The target is a bacterial PIN domain, a member of a family of nucleases that cut RNA. The binder is an antibody Fv, made of a heavy-chain domain (VH) and a light-chain domain (VL), and residues are numbered sequentially along each chain.

Target: MIAIDTNVVVRFLTRDDERQYAKAFQMIRNAPRIFLSDTVILETEWVLRHAYGFSSKEIHSAMTALFGLENIVLRDARALSAALAWYMAGSDFADALHLALCAHCQELFTFDKAFFRHIGTKSKCPVRLL

Starting Fv: VH: EVQLQESGPSLVKPSQTLSLTCSVTGDSISMLRWSWIRKFPGNKLEYMGYIRFKGKTYYHPSLKSRISITRDTSKNQYYLQLNSVTTEDTATYYCARAFLDYWGQGTSVTVSS VL: DIVLTQSPATLSVTPGDSVSLSCRASQSVEILLHWYQQKSHESPRLLIKYATYLESGIPSRFSGSGSGTDFTLSINSVETEDFGMYFCQQSYDKPFTFGGGTKLEIK

In silico complex, binder last:
């Protein structure tokens, strides 16, 4: 099993460099298993939004298509699926992913009123304001 | 099912500006690259240029002084403008997605007096 | 500019024949060479990307080979629907360029 970092993922999703895209395409098509870490996934959303100016809907679509490839291995696919659902409903992706990775915890404390108001106590790990 | 459709005039007089629209459904033009290609009489294809994320453009060097590619993401449309046309610009014009994996049906443009 | 030379210009075959179409680049394009089919009154259709990768929905009788400067599109057992123009295209260096095409016609 191999791993790829954020810049390989971004080249594959954006195709902003033809030669680097060709290398990424070959790797993704030929490797039997490719690991994407949670930190790579988090950074990918940020890069697509800030450096490329993509909307949350476009980013959600691109990431969902990538993660659906049979040879992509995620550490916790269920957590990522939950995070993507909250992201599409309007949550900040970092907040959604942090919360999804805390499903084993009693509570997630935050100063962010918008995060609390959006999720509240409806999640498996309730969000609480400090 | 990504679909692209070209629209615009089929006849343009020399020295005028050719303006074409590509309407896209099934995908967002904010991502990837969105290209214009033309096919001359005699089956010669030319990659004219593209527009990509942040509205950045690439133009074929031979067209650089007279080509403009723009977009309206709220309408999901992108546009070709070719200034000062001559009879040598008579061609079928295609719009196409990034990887040239989806093409429009093409629009025939004749430049003639 | 990278020049792509396709040969032959015209290839006359009977349905059921197997054929090979050549594309030669004036300099190395690595694997950034793509093949398109264009039938009469239709838009081009991507067949093969990156020299050897068959596009989704394209029949398996189509295959591509080569890298660097010499590329081949092969059609195993030509069908009547395969007649038309075939173009190669490079995306290695700007300006991106197309070959002059090969016409595949019934004989």
């Amino acid at each position: 099993m191999i791993a790829i970092d954020t810049n390989v993922v971004v080249r594959f999703l954006t195709r902003d460099d033809e030669r680097q895209y060709a290398k990424a395409f070959q790797m993704i098509r030929n490797a039997p298993r490719i690991f994407l870490s949670d930190t790579v996934i988090l950074e990918t959303e940020w890069v697509l939004r800030h450096a490329y100016g993509f909307s949350s809907k476009e980013i959600h679509s691109a990431m969902t298509a990538l993660f659906g490839l049979e040879n992509i291995v995620l550490r916790d696919a269920r957590a990522l699926s939950a995070a993507l659902a909250w992201y599409m409903a309007g949550s900040d992706f970092a907040d959604a992913l942090h919360l999804a990775l805390c499903a084993h915890c009693q509570e997630l404390f935050t100063f962010d009123k918008a995060f609390f108001r959006h999720i509240g106590t409806k999640s498996k790990c309730p969000v609480r304001l400090l | 099912e990504v679909q692209l459709q070209e629209s615009g005039p089929s006849l343009v007089k020399p020295s005028q500006t050719l303006s074409l629209t590509c309407s896209v459904t099934g995908d967002s033009i904010s991502m990837l690259r969105w290209s214009w290609i033309r096919k001359f009489p005699g089956n010669k294809l030319e990659y004219m240029g593209y527009i990509r994320f942040k509205g950045k453009t690439y133009y074929h060097p031979s067209l650089k002084s007279r080509i403009s590619i723009t977009r309206d993401t709220s309408k999901n449309q992108y546009y070709l403008q070719l200034n000062s046309v001559t009879t040598e610009d008579t061609a079928t014009y295609y719009c196409a997605r990034a990887f040239l994996d989806y093409w429009g049906q093409g629009t025939s443009v004749t430049v003639s007096s | 500019d990278i020049v792509l030379t396709q040969s032959p210009a015209t290839l006359s075959v009977t349905p059921g024949d197997s054929v090979s179409l050549s594309c030669r680049a004036s300099q190395s394009v690595e694997i950034l060479l793509h093949w398109y089919q264009q039938k009469s009154h239709e838009s081009p259709r991507l067949l093969i990307k990156y020299a050897t990768y068959l596009e989704s929905g394209i029949p398996s009788r189509f295959s591509g080979s080569g890298s660097g400067t010499d590329f081949t599109l092969s059609i195993n057992s030509v069908e009547t629907e395969d007649f038309g123009m075939y173009f190669c295209q490079q995306s290695y260096d700007k300006p991106f360029t197309f070959g002059g095409g090969t016409k595949l016609e019934i004989k």

The site on the target is built mostly from helices, with two short loops alongside. It mixes three kinds of surface. R15, R19 and R29 carry positive charge, while D16, E18 and E58 carry negative charge. Y21, A22 and F25 form a greasy patch, and A51, Y52, G53 and F54 make a second, partly aromatic ridge. VH faces mainly the acidic residues and the ridge, and VL faces mainly R19 and the greasy patch.

Nobody has measured binding here: the structures and the effects described are both output from a structure prediction model. Each variant is compared with the template, the best design so far.

## VH M31→L and VL Y50→F

Let's talk about VH M31→L / VL Y50→F. In the template, VH M31 sits in CDR-H1 and packs against the target's F54 and E58. VL Y50, in CDR-L2, hydrogen-bonds to the target's R15 and lies against Y21, A22 and F25. The pair is predicted to hurt binding badly, so the template stays unchanged.

The model no longer places either new side chain reliably. Phenylalanine lacks tyrosine's hydroxyl and cannot make the bond to R15, which may contribute, but the two substitutions cannot be separated here.

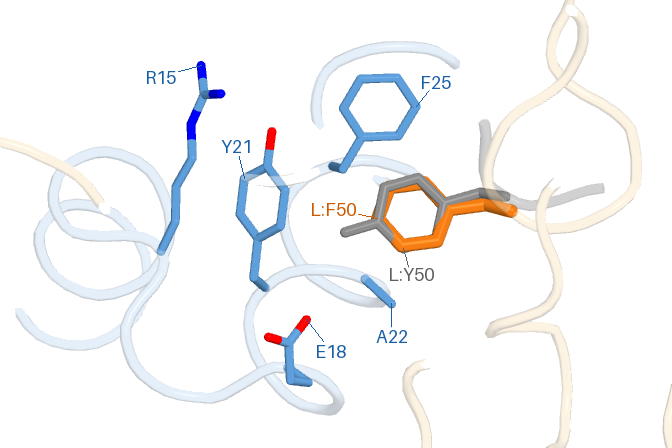
VL Y50→F near the target's R15, E18, Y21, A22 and F25, with the old side chain in gray, the new one in orange and the target's residues in blue. Here and below, any dashes link polar atoms that lie close in one sampled model; the text goes by what most predictions agree on, which may be fewer bonds.

## VL Y50→L and VL Y92→R

Both substitutions are in VL. Y50 makes the contacts just described. Y92, in CDR-L3, packs against the target's R19 and also hydrogen-bonds to it through its own backbone. In terms of binding the target, Y50→L / Y92→R presumably makes the binder far inferior to the template, which is kept.

Neither L50 nor R92 settles into a dependable position. A likely problem is charge: R92 brings a second positive group up to the target's R19.

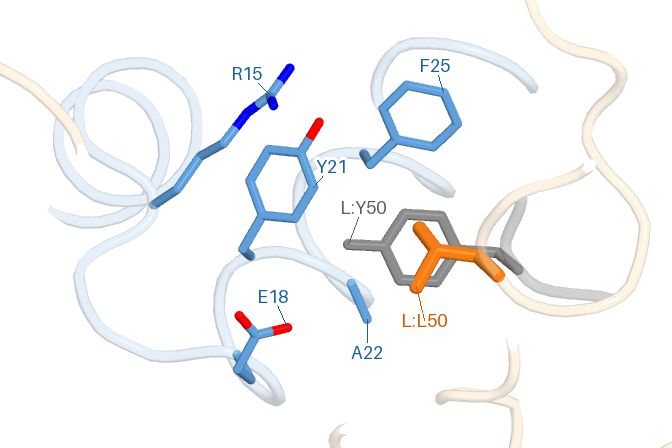
VL Y50→L near the target's R15, E18, Y21, A22 and F25.

## VH S30→Q and VH K54→I

Entry type: variant. Change: VH S30→Q / K54→I. In the template, S30 (CDR-H1) hydrogen-bonds to the target's E58. K54 (CDR-H2) reaches the ridge, where its side chain hydrogen-bonds to the backbone of A51 and packs on Y52. Verdict: predicted to be strongly destabilizing for binding. The template does not change.

The contacts of Q30 and I54 cannot be read with any confidence. Isoleucine's side chain has no polar group, so it cannot replace lysine's bond to A51, and this probably matters.

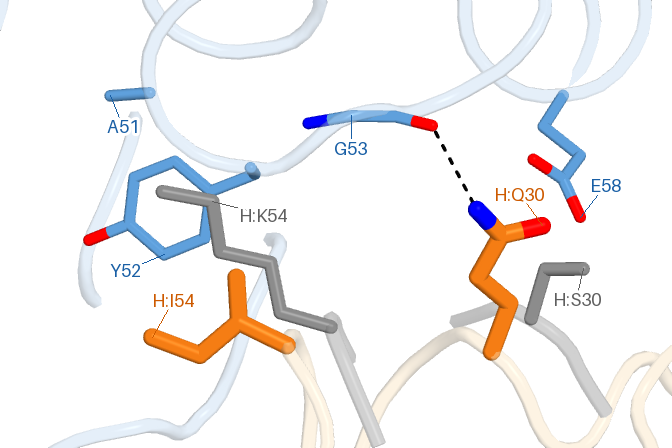
VH K54→I and S30→Q near the target's A51, Y52, G53 and E58.

## VH S28→K and VL D93→R

VH S28, in CDR-H1, hydrogen-bonds to the target's E58. VL D93, in CDR-L3, forms a salt bridge with the target's R19. The VH S28→K / VL D93→R variant is thought to leave this binder less able to bind the target, a plain loss, and the template remains in place.

The model is unsure where both new side chains go. Lysine at VH 28 at least has a charge that suits E58. The more likely culprit is VL D93→R, which turns an attraction to R19 into a repulsion.

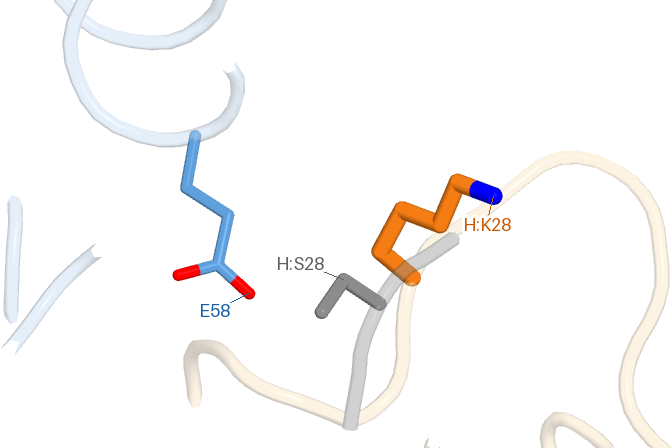
VH S28→K near the target's E58.

## VH F99→L and VL Y92→R

VH F99, in CDR-H3, packs on the target's R15 and Y21. VL Y92 again supplies its packing and backbone hydrogen bond at R19. Effect on affinity, VH F99→L / VL Y92→R: expected to be strongly detrimental. The template holds.

Once more, no trustworthy contacts emerge for the new residues. The placement of a positive arginine beside the target's R19 is a plausible cause, whereas the part played by L99 is unclear.

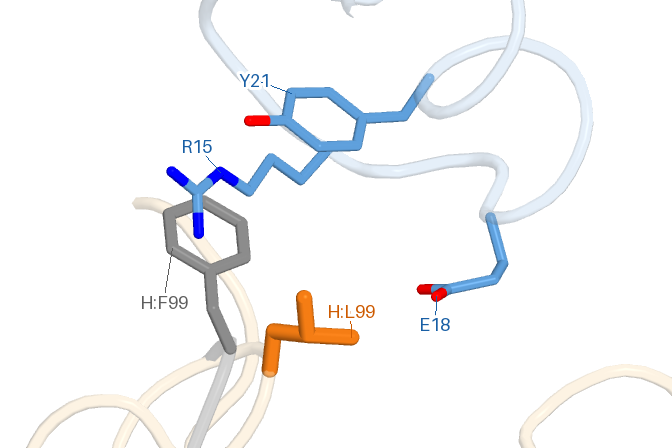
VH F99→L near the target's R15, E18 and Y21.

## VH S30→G and VH R52→F

S30 hydrogen-bonds to the target's E58. R52, in CDR-H2, makes only slight contact with the target's D16. Within the binding region of the binder, VH S30→G / R52→F is predicted to favor binding to the target, a plain improvement. Both substitutions are carried forward, so the template now has G30 and F52 in VH.

G30 gives up the hydrogen bond and only grazes F54 and E58. F52 packs on the target's T14 and D16. Nearby, VH R33 gains a hydrogen bond to the backbone of D16 and VL F96 packs on E18, while VH F53 lets go of D16. The broader packing surface of F52 may drive the gain, though the two changes arrive together.

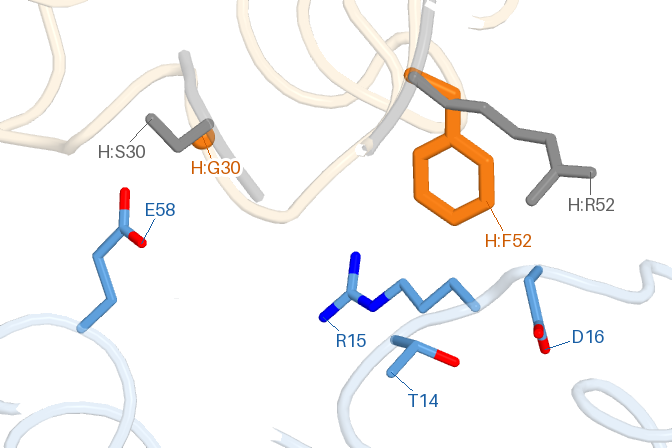
VH R52→F and S30→G near the target's T14, R15, D16 and E58.

## VH G30→E and VL Y53→K

Let's talk about VH G30→E / VL Y53→K. G30 lies lightly against the target's F54 and E58. VL Y53, in CDR-L2, packs on the target's F25, Q26 and R29 and hydrogen-bonds to N30. The pair is predicted to hurt binding severely, and the template keeps G30 and Y53.

Neither new side chain finds a clear position. Both substitutions set like charges near each other, glutamate by the target's E58 and lysine by its R29, which probably explains much of the loss.

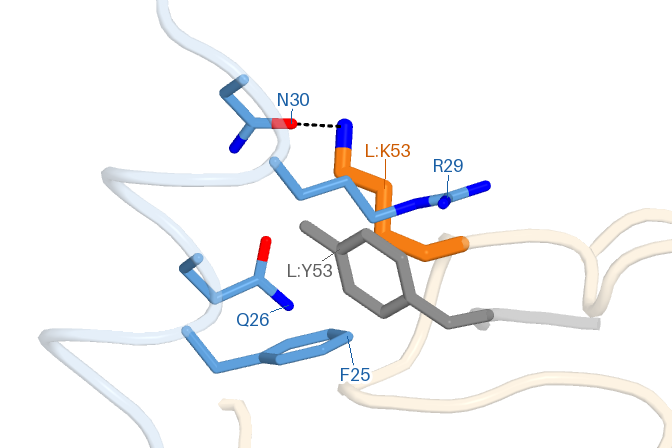
VL Y53→K near the target's F25, Q26, R29 and N30.

## VH R33→L and VH F53→D

R33, in CDR-H1, is a busy residue. It forms a salt bridge with the target's E18, hydrogen-bonds to the backbone of D16, and packs on both. F53, in CDR-H2, packs on Y52 and F54 of the ridge. In terms of binding the target, VH R33→L / F53→D presumably makes the binder far inferior to the template, which stands.

The modelled positions of L33 and D53 are not dependable. Leucine is uncharged and cannot pair with the target's E18, a likely part of the cost.

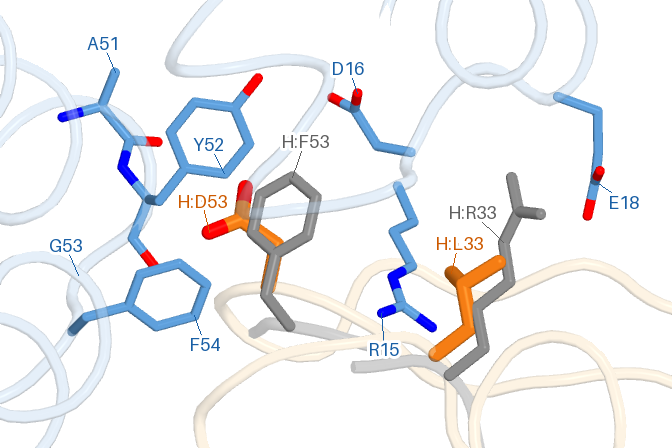
VH F53→D and R33→L near the target's R15, D16, E18, A51, Y52, G53 and F54.

## VL Y50→F and VL Y92→E

Entry type: variant. Change: VL Y50→F / Y92→E. In the current template, Y50 packs on the target's Y21, A22 and F25 but no longer bonds to R15. Y92 still packs on R19 and holds it with a backbone hydrogen bond. Verdict: predicted to be neutral for binding. The template keeps both tyrosines.

F50 retains all three packing contacts, and E92 forms a salt bridge with the target's R19. Elsewhere the changes are mixed: VH D101 pairs with R15, for instance, while VH F52 loses T14. The negative charge of E92 suits R19, which may offset the contacts that Y92 gives up.

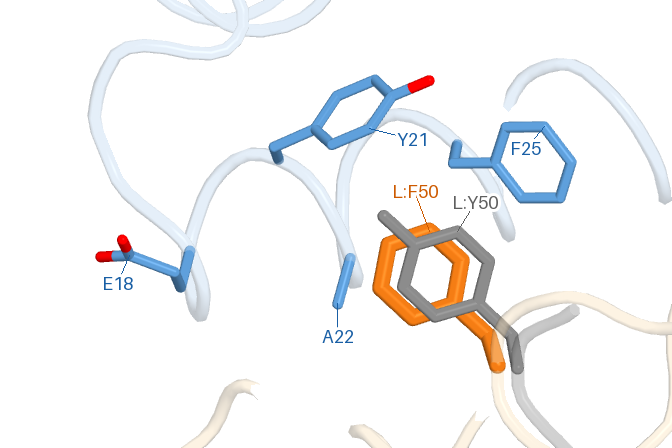
VL Y50→F near the target's E18, Y21, A22 and F25.

## VH F53→L and VL Y50→K

VH F53 packs on the target's Y52 and F54, and VL Y50 covers Y21, A22 and F25. The VH F53→L / VL Y50→K variant is thought to leave this binder much less able to bind the target. The template is retained.

Neither L53 nor K50 has a position worth interpreting. A charged lysine is a poor match for the greasy patch around the target's F25, which may account for part of the drop.

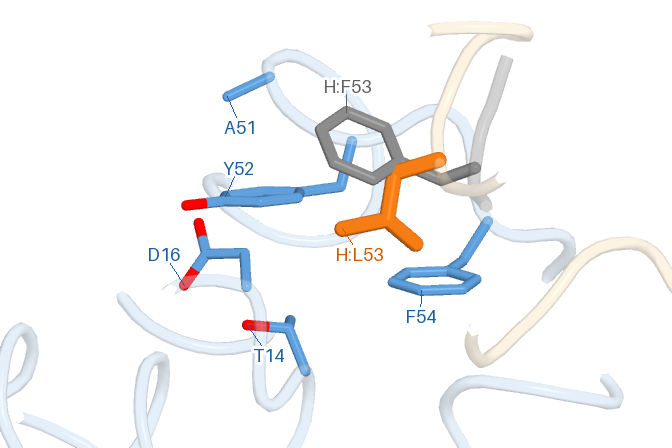
VH F53→L near the target's T14, D16, A51, Y52 and F54.

## VH K54→L and VL K49→Y

VH K54 hydrogen-bonds to the backbone of the target's A51 and packs on Y52. VL K49, a framework residue, packs on F25. Effect on affinity, VH K54→L / VL K49→Y: expected to be strongly detrimental. Both lysines stay in the template.

Y49 still packs on F25, but L54 only skims A51, Y52 and G53. Three VH contacts also disappear: M31 with A62, L32 with R15, and R33 with the backbone of D16. Leucine cannot make lysine's hydrogen bond to A51, which is a reasonable, if partial, explanation.

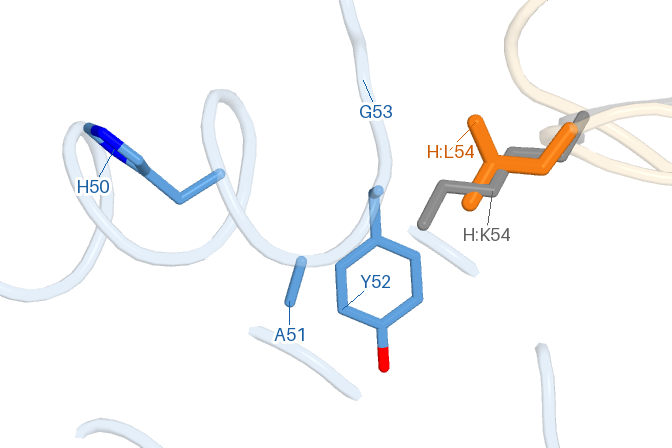
VH K54→L near the target's H50, A51, Y52 and G53.

## VH D101→E and VL D93→W

VH D101, in CDR-H3, makes slight contact with the target's R15, and VL D93 forms its salt bridge with R19. Within the binding region of the binder, VH D101→E / VL D93→W is predicted to disfavor binding to the target, a plain loss. The template carries on as before.

E101 gains a salt bridge with R15, and W93 packs on R19. VH F52 loses its packing on T14, and VH K54 loses its packing on Y52. Tryptophan has no negative charge to offer R19, so the lost salt bridge may outweigh the new one at R15.

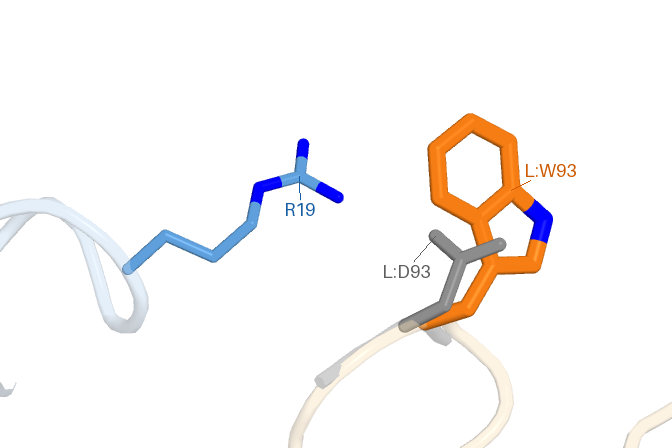
VL D93→W near the target's R19.

## VH R33→K and VH F99→T

Let's talk about VH R33→K / F99→T. R33 pairs with the target's E18, bonds to the backbone of D16 and packs on both. F99 packs on R15, E18 and Y21. The pair is predicted to help binding to the target, a plain improvement, and the template now takes up K33 and T99.

K33 keeps the salt bridge with E18, the hydrogen bond to D16 and the packing on D16. T99 touches R15, E18 and Y21 only lightly, and F52 no longer packs on T14. Lysine preserves the positive charge that E18 favors, but the listed contacts shrink overall and do not explain why the variant improves.

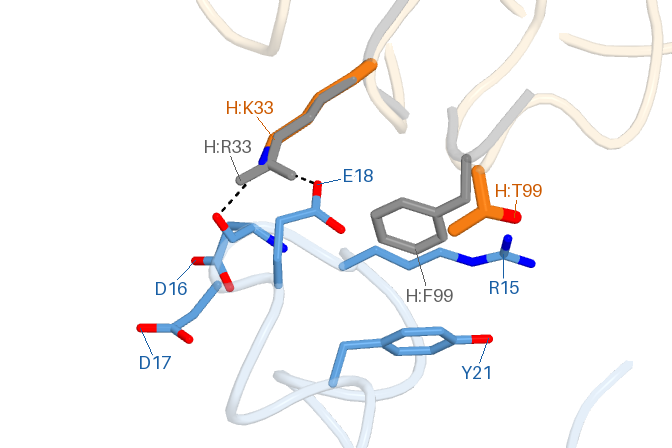
VH R33→K and F99→T near the target's R15, D16, D17, E18 and Y21.

## VL Y53→Q and VL Y92→M

Y53 packs on the target's F25 and R29 and hydrogen-bonds to N30. Y92 packs on R19 and adds its backbone hydrogen bond. In terms of binding the target, VL Y53→Q / Y92→M presumably makes the binder far inferior to the template, which is left as it was.

Q53 still packs on F25 and R29 but bonds to R29 instead of N30. M92 packs on R19 without the backbone bond. Two salt bridges appear, VH D101 with R15 and VL E30 with R19, while the one between VL D93 and R19 is lost. That last loss may weigh heavily, since D93 offers R19 an opposite charge.

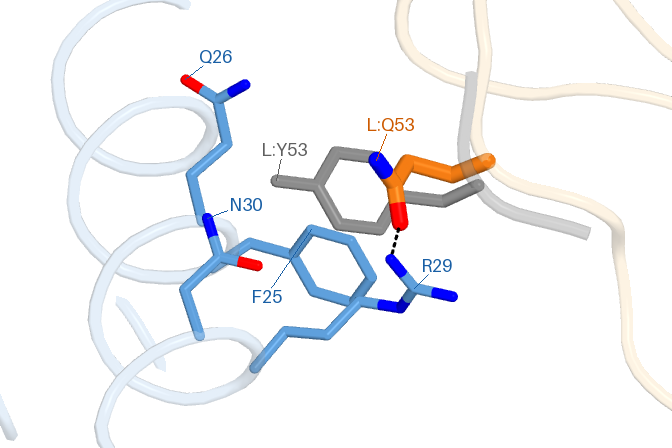
VL Y53→Q near the target's F25, Q26, R29 and N30.

## The best design

The overall best is the template that carries four VH substitutions, S30→G, R52→F, R33→K and F99→T, with VL unchanged. It is predicted to bind far better than the starting Fv, although its modelled interface earns only moderate confidence.

Best design: VH: EVQLQESGPSLVKPSQTLSLTCSVTGDSIGMLKWSWIRKFPGNKLEYMGYIFFKGKTYYHPSLKSRISITRDTSKNQYYLQLNSVTTEDTATYYCARATLDYWGQGTSVTVSS VL: DIVLTQSPATLSVTPGDSVSLSCRASQSVEILLHWYQQKSHESPRLLIKYATYLESGIPSRFSGSGSGTDFTLSINSVETEDFGMYFCQQSYDKPFTFGGGTKLEIK

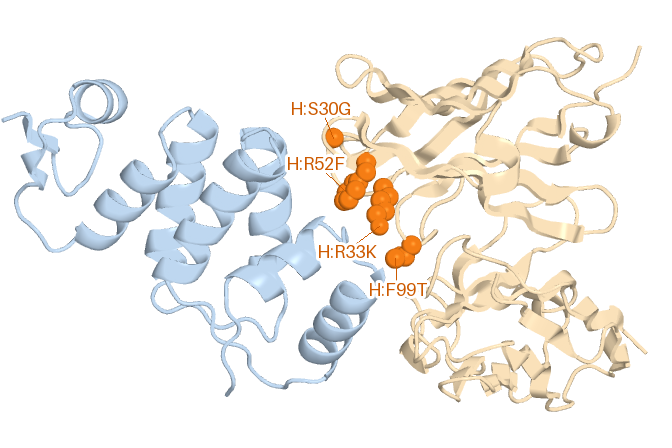
The whole final complex, with the target in pale blue, the binder in pale orange and the side chains that differ from the start as orange spheres.

## What this target wants from a binder

The predictions favor matching charge to charge. VH 33 should be positive to face the target's E18: lysine serves in the best design, while leucine appears in a large loss. VL 93 should be negative to face R19, as arginine and tryptophan both accompany losses. At VL 92, tyrosine is the safe choice and glutamate looks tolerable, but arginine falls in two large losses and methionine in another.

Aromatic side chains suit the packing positions. VL 50 covers the patch of Y21, A22 and F25, where leucine and lysine both coincide with large losses. Phenylalanine there is neutral in one pairing and part of a large loss in another. Tyrosine is favored at VL 53, and phenylalanine at VH 53, against the ridge. Phenylalanine at VH 52 arrives with an improvement, shared with glycine at VH 30. VH 99 does not seem to need a large aromatic, since threonine is present in the best design.

VH 54 should stay lysine, whose side chain reaches the backbone of A51; isoleucine and leucine both coincide with large losses. Above all, the predictions advise against placing positive charge beside R19 or R29, or negative charge beside E58. Most of these substitutions were tested in pairs, so each lesson about a single position remains tentative.